Q: What surface does the nanobody cover on this DUF4242 domain-containing protein from Polyangiales?

Target sequence: MARIVVDQHFQRPLTEDDYTRTARRLDVRLDEHGAAWRRSYLSQDRFRMTCEFEARDVDAVRDAYLEADVPFDAIWGADVSAVEDYPELLEKLNEVEGELEEASAPRRTRRRSRSHQEARH

Starting nanobody: QVQLQESGGGLVQPGGSLRLSCAASGRTSSIQIMGWFRQAPGKGREFVASIRWSDGDTDYTDSVKGRFTISRDNAKNTMYLQMNNLKPEDTATYYCARGFPFFDGDFGGSVDHWGQGTQVTVSS

Predicted structure:
């Protein structure tokens, strides 16, 4: 299996309805080609989207998009590097995220999220 | 289309445990997010937990956090709900669901397939 990336742009900001209809239409064709969705990134202004899939090759995903009549700018195969592949970095990142959450909370009161309560005794 | 089949419901005493399963079949390579909803008699269907199929990211309603754990087995296209420290208010029909949420959108609004439901009864 390979990681496949699809870049798209839109002429107007992507709406939830357009996304949902497109995703369901594309879902049918992705399934027929053995491609599985992994994640998507939508720009904050909603004019650009990048989608990631697991598939045998680029052609499996391209054919699904073409058959579903879904426009795209580019489709390419990718090598992946992610913090989850590095246990020591992942542990350090979790520590930093915890510190940022503490720093951004109104200090006073309540930060007693339930999970933190368990960790405190 | 995808088909969802729940199992594992039953009768249990307060403080007990149950493990629900939801097997997905049919068009399973396109599973995006799956989750559990529950419905008590005379009430609306409410969100319990969800899991994003791609990376295993989970979400829970507040009343079950720390007691329920959702998980998945990608190879078997099966989702699980481990329910510990069960309380009478957990009594409901539990439904497996699949959806395509819009990024920051509500999972419940994106559900397009439901299972048939499995009964969980917690009584002393």
């Amino acid at each position: 299996m390979a990681r496949i990336v699809v870049d798209q742009h839109f002429q107007r900001p992507l709406t939830e309805d357009d996304y949902t209809r497109t995703a369901r239409r594309l879902d049918v064709r992705l399934d027929e080609h053995g491609a599985a969705w992994r994640r998507s990134y939508l720009s904050q202004d909603r004019f650009r989207m990048t989608c990631e899939f697991e598939a045998r090759d680029v052609d499996a995903v391209r054919d699904a998009y073409l058959e579903a009549d879904v426009p795209f700018d580019a489709i390419w195969g990718a090598d992946v590097s992610a913090v989850e592949d590095y246990p020591e970095l992942l542990e350090k990142l979790n520590e930093v995220e915890g510190e940022l959450e503490e720093a951004s909370a109104p200090r006073r009161t309540r930060r007693r999220s339930r999970s933190h309560q368990e960790a405190r005794h | 289309q995808v088909q969802l089949q729940e199992s594992g419901g039953g009768l249990v005493q307060p403080g007990g445990s149950l493990r629900l399963s939801c097997a997905a079949s049919g068009r399973t390579s396109s599973i995006q997010i799956m989750g559990w909803f529950r419905q008590a008699p005379g009430k609306g269907r409410e969100f319990v937990a969800s899991i994003r199929w791609s990376d295993g990211d989970t979400d829970y309603t507040d009343s079950v956090k720390g007691r329920f754990t959702i998980s998945r087995d990608n190879a078997k296209n099966t989702m699980y709900l481990q329910m510990n420290n069960l309380k009478p208010e957990d009594t409901a029909t539990y439904y497996c669901a699949r959806g395509f949420p819009f990024f920051d959108g509500d999972f419940g609004g994106s559900v397009d397939h439901w299972g048939q439901g499995t009964q969980v009864t917690v009584s002393s």

A: The site spans a helix, neighbouring strands and loops, and part of the C-terminal tail. All structures and binding effects here are computational estimates that experiments would have to confirm. Residues are numbered sequentially along each chain, without an antibody numbering scheme.

Q: The first mutant carries p.Asp112Trp in the nanobody's CDR3. How does it fare?

A: Predicted binding is reduced. A small acid becomes a bulky aromatic, but neither version has a reliable placement on the target, so contacts cannot explain why.

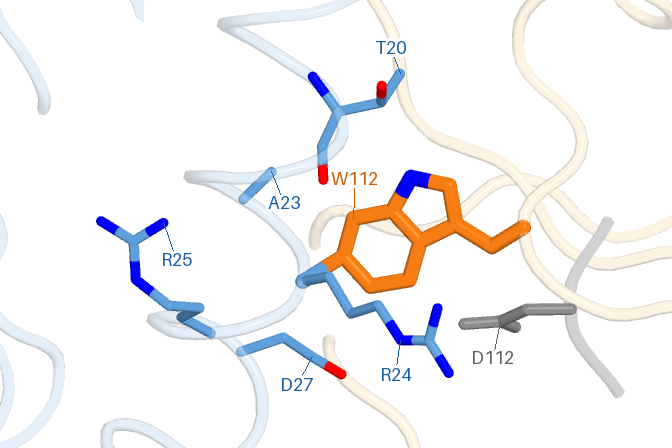
The p.Asp112Trp change near target Ala23, Arg24 and Asp27, with the old side chain gray, the new one orange and target residues blue. Here and below, any dashes link polar atoms that lie close in one sampled model; only those that persist from model to model count as bonds in the text.

Q: What about p.Ser54Leu in CDR2 with p.Phe103Tyr in CDR3?

A: The predicted effect is negative. One change removes a hydroxyl and the other adds one, but the binding mode remains unresolved, and neither can be singled out.

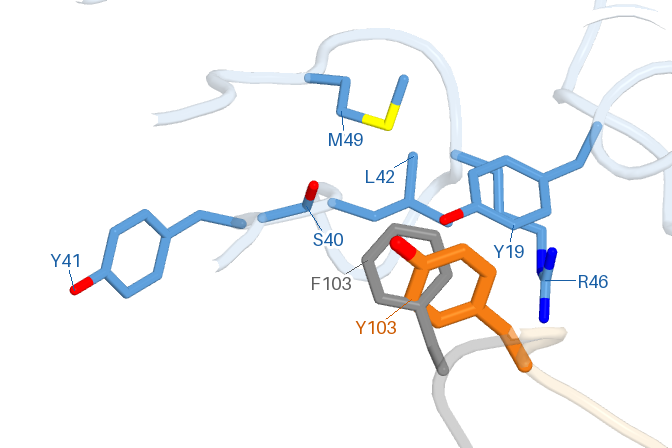
The p.Phe103Tyr change with target Tyr19, Ser40, Leu42 and Met49.

Q: And p.Arg27Lys in CDR1 with p.Phe100Arg in CDR3?

A: Predicted affinity decreases. The pair keeps one positive charge and introduces another, again without dependable contacts to interpret. The starting nanobody remains the running best.

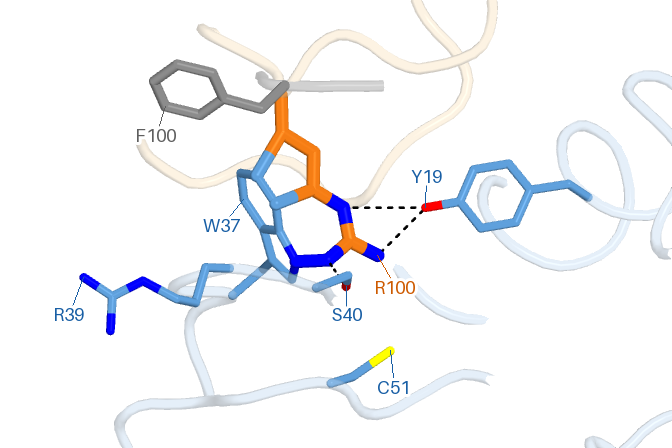
The p.Phe100Arg change with target Tyr19, Trp37 and Arg39, the old binder overlaid on the new pose.

Q: What do p.Ile31Met in CDR1 and p.Ser54Asn do?

A: Predicted binding is improved, and a defined interface emerges. Met31 lies against target Ala23, Asp27 and Trp37. Asn54 also meets Trp37 and hydrogen-bonds to the backbone of target Arg38. A flexible, unbranched side chain may fit between helix and strand while an amide secures the strand, though the credit is shared. Both changes enter the running best.

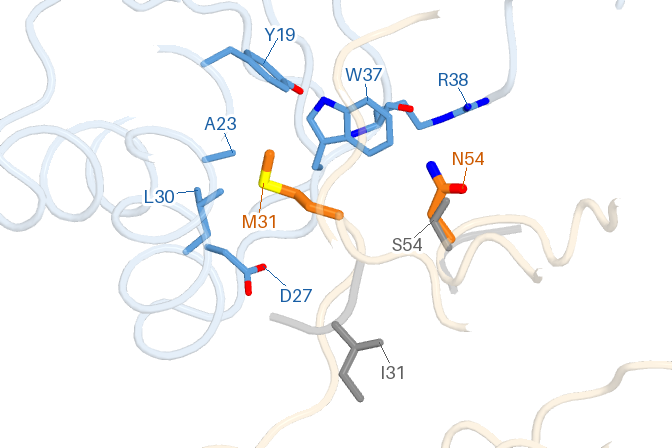
The p.Ile31Met and p.Ser54Asn changes with target Ala23, Asp27, Trp37 and Arg38, the old binder overlaid on the new pose.

Q: How does p.Thr28Ser in CDR1 with p.Asn54Asp compare?

A: Predicted affinity decreases, and the placement becomes uncertain again. Thr28 only grazes target Asp31, whereas Asn54 engages the strand. Aspartate lacks asparagine's hydrogen-bond donor, which may matter there, but that change is not isolated.

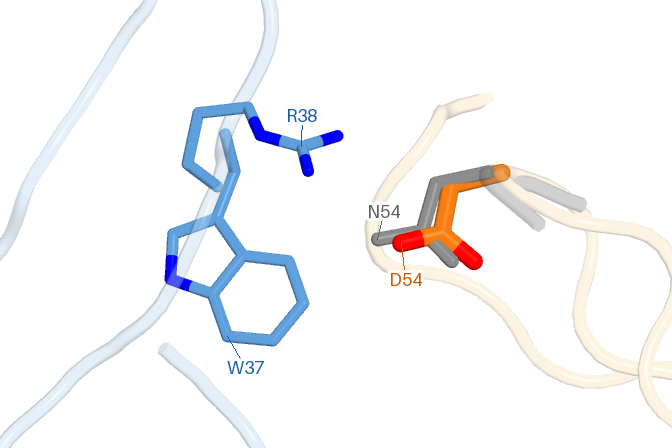
The p.Asn54Asp change beside target Trp37 and Arg38.

Q: What happens with p.Phe100Tyr and p.Pro101Met in CDR3?

A: The predicted effect is positive. The binder shifts, and Tyr100 keeps the ring's contacts with target Ala23, Arg24 and Asp27 while adding a hydrogen bond to Asp27. Pro101 brushes target Tyr19; Met101 does too, and just reaches Ala119 and Arg120. The hydroxyl is a plausible contributor, although removing proline could also free the loop. Both changes carry forward.

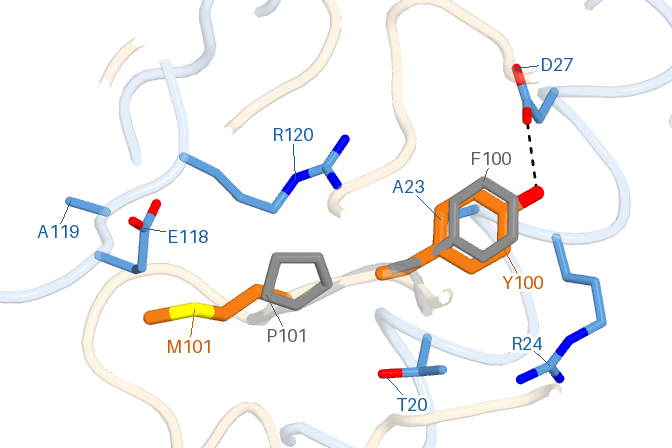
The p.Phe100Tyr and p.Pro101Met changes with target Ala23, Arg24, Asp27 and Ala119.

Q: And p.Ser30Arg in CDR1 with p.Ser50Asp in CDR2?

A: Predicted binding is essentially unchanged, in a different pose. Like Ser30, Arg30 touches target Trp37 and hydrogen-bonds to its backbone, but it gives up target Ala36 and forms a salt bridge with target Glu54. Position 50, previously without steady contact, pairs with target Arg108. These bridges bring no net predicted gain, so the running best stays.

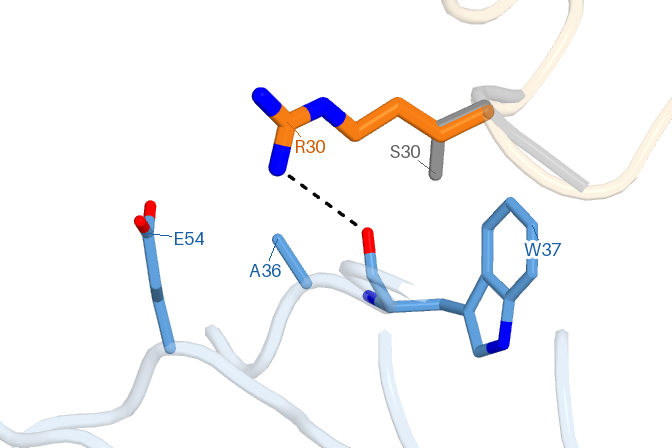
The p.Ser30Arg change with target Ala36, Trp37 and Glu54, the old binder overlaid on the new pose.

Q: What about p.Ser30Thr with p.Phe102Glu in CDR3?

A: Predicted binding is reduced. Thr30 keeps the backbone hydrogen bond but no longer nestles against target Ala36 and Trp37. Phe102 covers target Leu14, Thr15, Glu16, Tyr19, Leu42 and Arg46, whereas Glu102 hydrogen-bonds to target Thr20 and sits against the like-charged Glu16. Lost packing and repulsion probably outweigh the shifted binder's gains, which include backbone hydrogen bonds to Glu16.

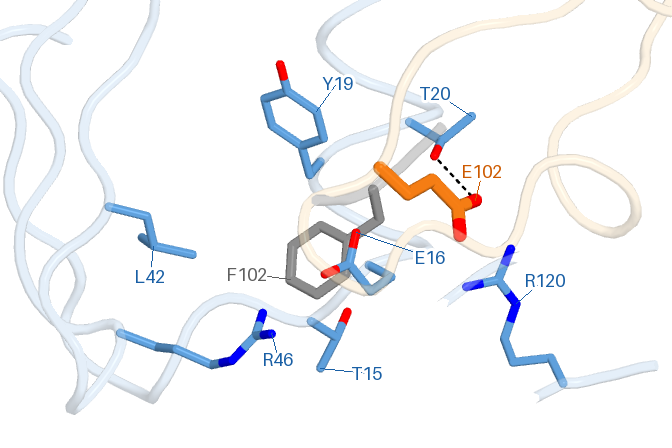
The p.Phe102Glu change with target Glu16, Tyr19, Thr20, Leu42 and Arg46.

Q: What follows from p.Met31Ile with p.Tyr100Phe?

A: Predicted affinity decreases sharply. Restoring these starting residues leaves no trustworthy pose, although Asn54 and Met101 remain. Met31's fit against target Trp37, Tyr100's hydrogen bond to target Asp27, or both therefore seem important.

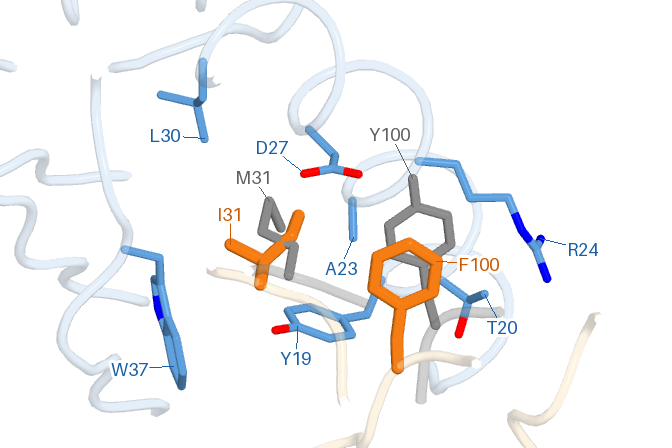
The p.Met31Ile and p.Tyr100Phe changes with target Ala23, Arg24, Asp27 and Trp37.

Q: How do p.Ser50Thr and p.Asp57Asn in CDR2 fare?

A: The predicted effect is about neutral. Neither position holds a steady target contact before or after, which probably explains the tolerance. Neither change is kept.

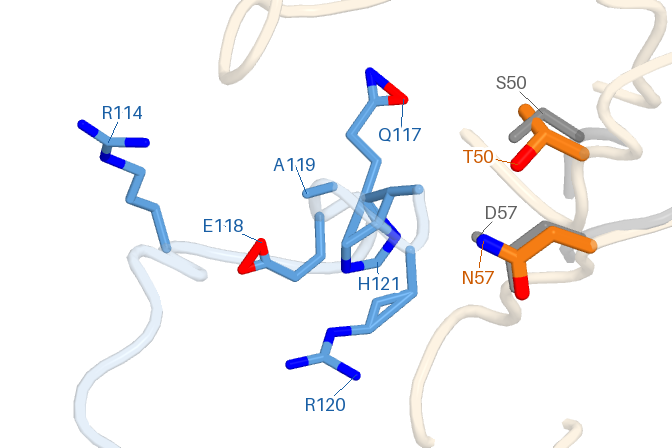
The p.Ser50Thr and p.Asp57Asn changes with target Arg114 and Gln117 to His121.

Q: And p.Phe102Leu with p.Phe103Thr?

A: The predicted effect is negative. As the binder shifts, Leu102 touches target Tyr19, Leu42 and Met49, a smaller area than Phe102 covers. Thr103 loses the ring's contacts with those residues and target Ser40. Both new residues hydrogen-bond to target Glu16, and Tyr100 gains target Thr20, but this apparently cannot replace aromatic coverage of a largely hydrophobic patch.

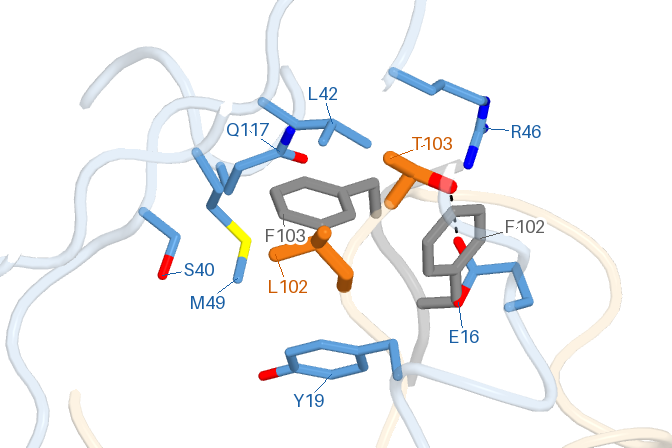
The p.Phe102Leu and p.Phe103Thr changes with target Glu16, Tyr19, Leu42 and Met49.

Q: What does p.Phe103Tyr do alone?

A: Predicted affinity decreases. The ring still meets target Ser40, Leu42 and Met49, but the pose moves and contact with target Tyr19 disappears. The added hydroxyl finds no hydrogen-bond partner, suggesting that this spot prefers a nonpolar ring.

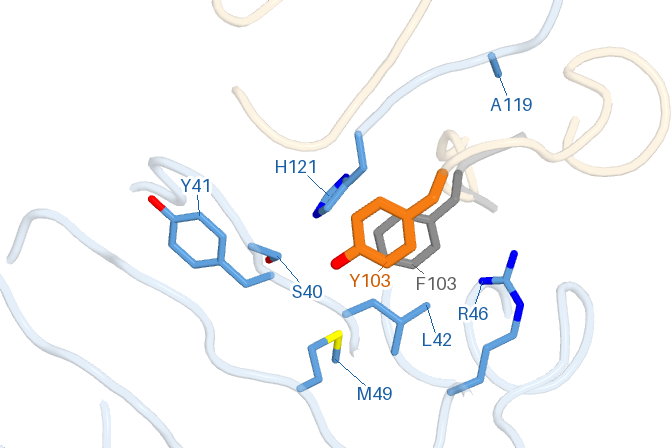
The p.Phe103Tyr change with target Ser40, Tyr41, Leu42 and Met49.

Q: What about p.Ser29Leu in CDR1?

A: Predicted affinity increases. Ser29 hydrogen-bonds to target Asp27, while Leu29 instead rests along the helix on target Asp27, Val28 and Asp31. With the accompanying shift, Asp27 gains hydrogen bonds from binder Ser30's side chain and the backbones of Ser30 and Met31. Leucine seems to add packing while its neighbours take over the polar role. This mutant becomes the running best.

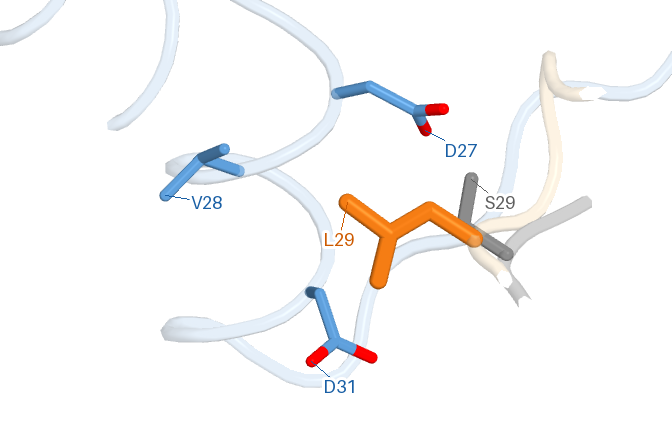
The p.Ser29Leu change beside target Asp27, Val28 and Asp31.

Q: How does p.Met31Pro with p.Asp106Ile in CDR3 compare?

A: Predicted binding is greatly reduced, with no reliable placement left. Proline lacks both methionine's reach toward target Trp37 and the backbone NH needed to donate a hydrogen bond to target Asp27. Asp106 only skims target Glu16, so proline is the likelier cause, though the pair cannot be separated.

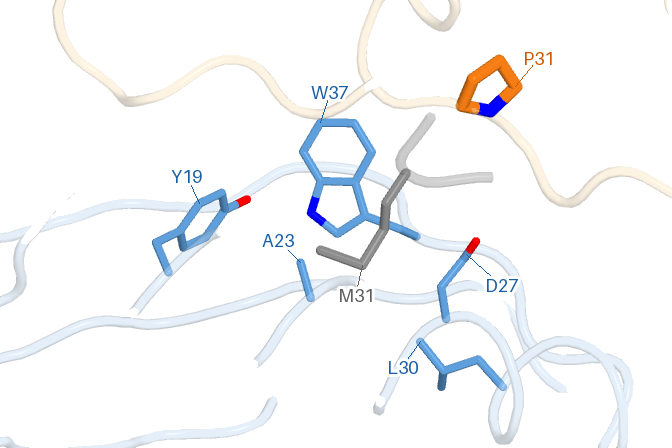
The p.Met31Pro change with target Ala23, Asp27, Leu30 and Trp37.

Q: And p.Tyr100Ala with p.Asp104Pro in CDR3?

A: The predicted effect is strongly negative. Tyr100 spans target Thr20, Ala23, Arg24 and Asp27; alanine retains only Arg24 and loses the hydrogen bond. Pro104 gives up Asp104's contact with target Ala119. In the shifted pose, Met31 gains target Leu26, but binder Arg52 leaves target Trp37, and Phe102 leaves target Leu42 and Arg46. Losing the ring and constraining the loop could both contribute.

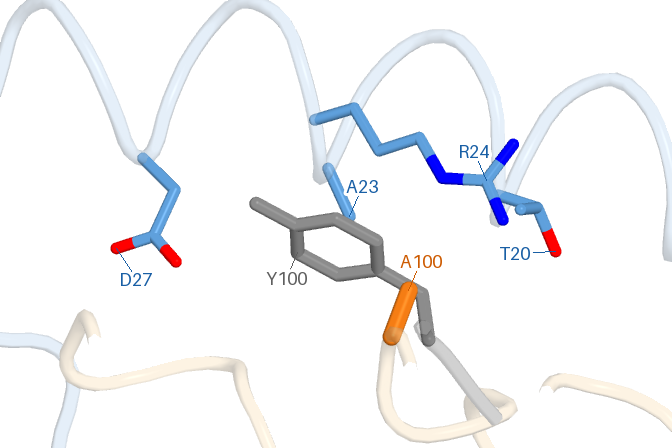
The p.Tyr100Ala change with target Thr20, Ala23, Arg24 and Asp27.

Q: What happens with p.Leu29Phe and p.Tyr100Gln?

A: Predicted affinity falls steeply, and the binding mode becomes unclear. Glutamine can hydrogen-bond but lacks tyrosine's flat face for the target helix, while phenylalanine may be too bulky for leucine's place by target Val28. Either could be responsible.

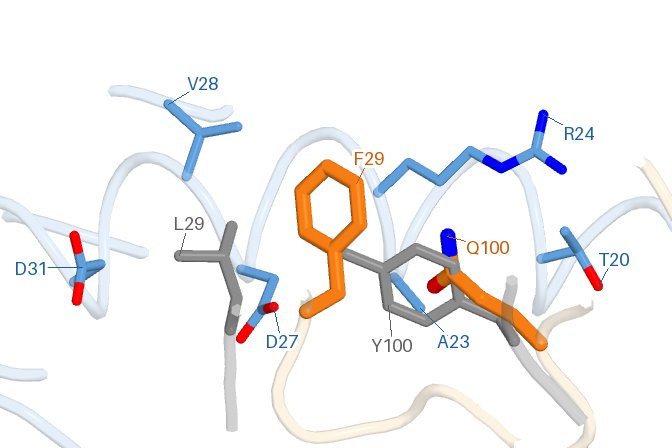
The p.Leu29Phe and p.Tyr100Gln changes with target Arg24, Asp27, Val28 and Asp31.

Q: Which design is best overall?

A: It combines p.Ser29Leu, p.Ile31Met, p.Ser54Asn, p.Phe100Tyr and p.Pro101Met. Its predicted binding is greatly improved over the start, with a confidently modelled interface.

Final nanobody: QVQLQESGGGLVQPGGSLRLSCAASGRTLSMQIMGWFRQAPGKGREFVASIRWNDGDTDYTDSVKGRFTISRDNAKNTMYLQMNNLKPEDTATYYCARGYMFFDGDFGGSVDHWGQGTQVTVSS

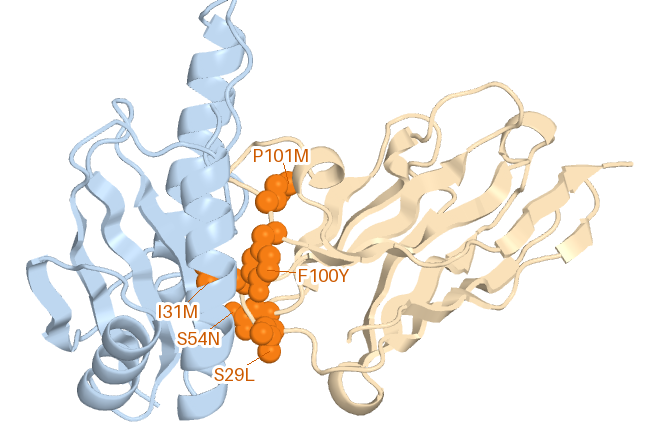
The whole final complex, with the target pale blue, the binder pale orange and side chains that differ from the start as orange spheres.

Q: What does this target want from a binder?

A: The predictions favor a grip on the target helix around Asp27: leucine at binder position 29 for packing, serine at 30 and methionine at 31 for hydrogen bonds and contact with target Trp37, and tyrosine at 100 for both a ring and a hydroxyl. Asparagine at 54 engages the strand backbone, at Trp37 in the final model. Phenylalanines at 102 and 103 cover the patch around target Tyr19 and Leu42. Salt bridges from binder Arg27 to target Asp31 and binder Asp112 to target Arg24 complete the grip.

The predictions disfavor a hydroxyl on the ring at 103. From paired changes, and so less certainly, they also disfavor proline at 31, an acid at 54 or 102, and trading the rings at 100, 102 and 103 for smaller or polar side chains.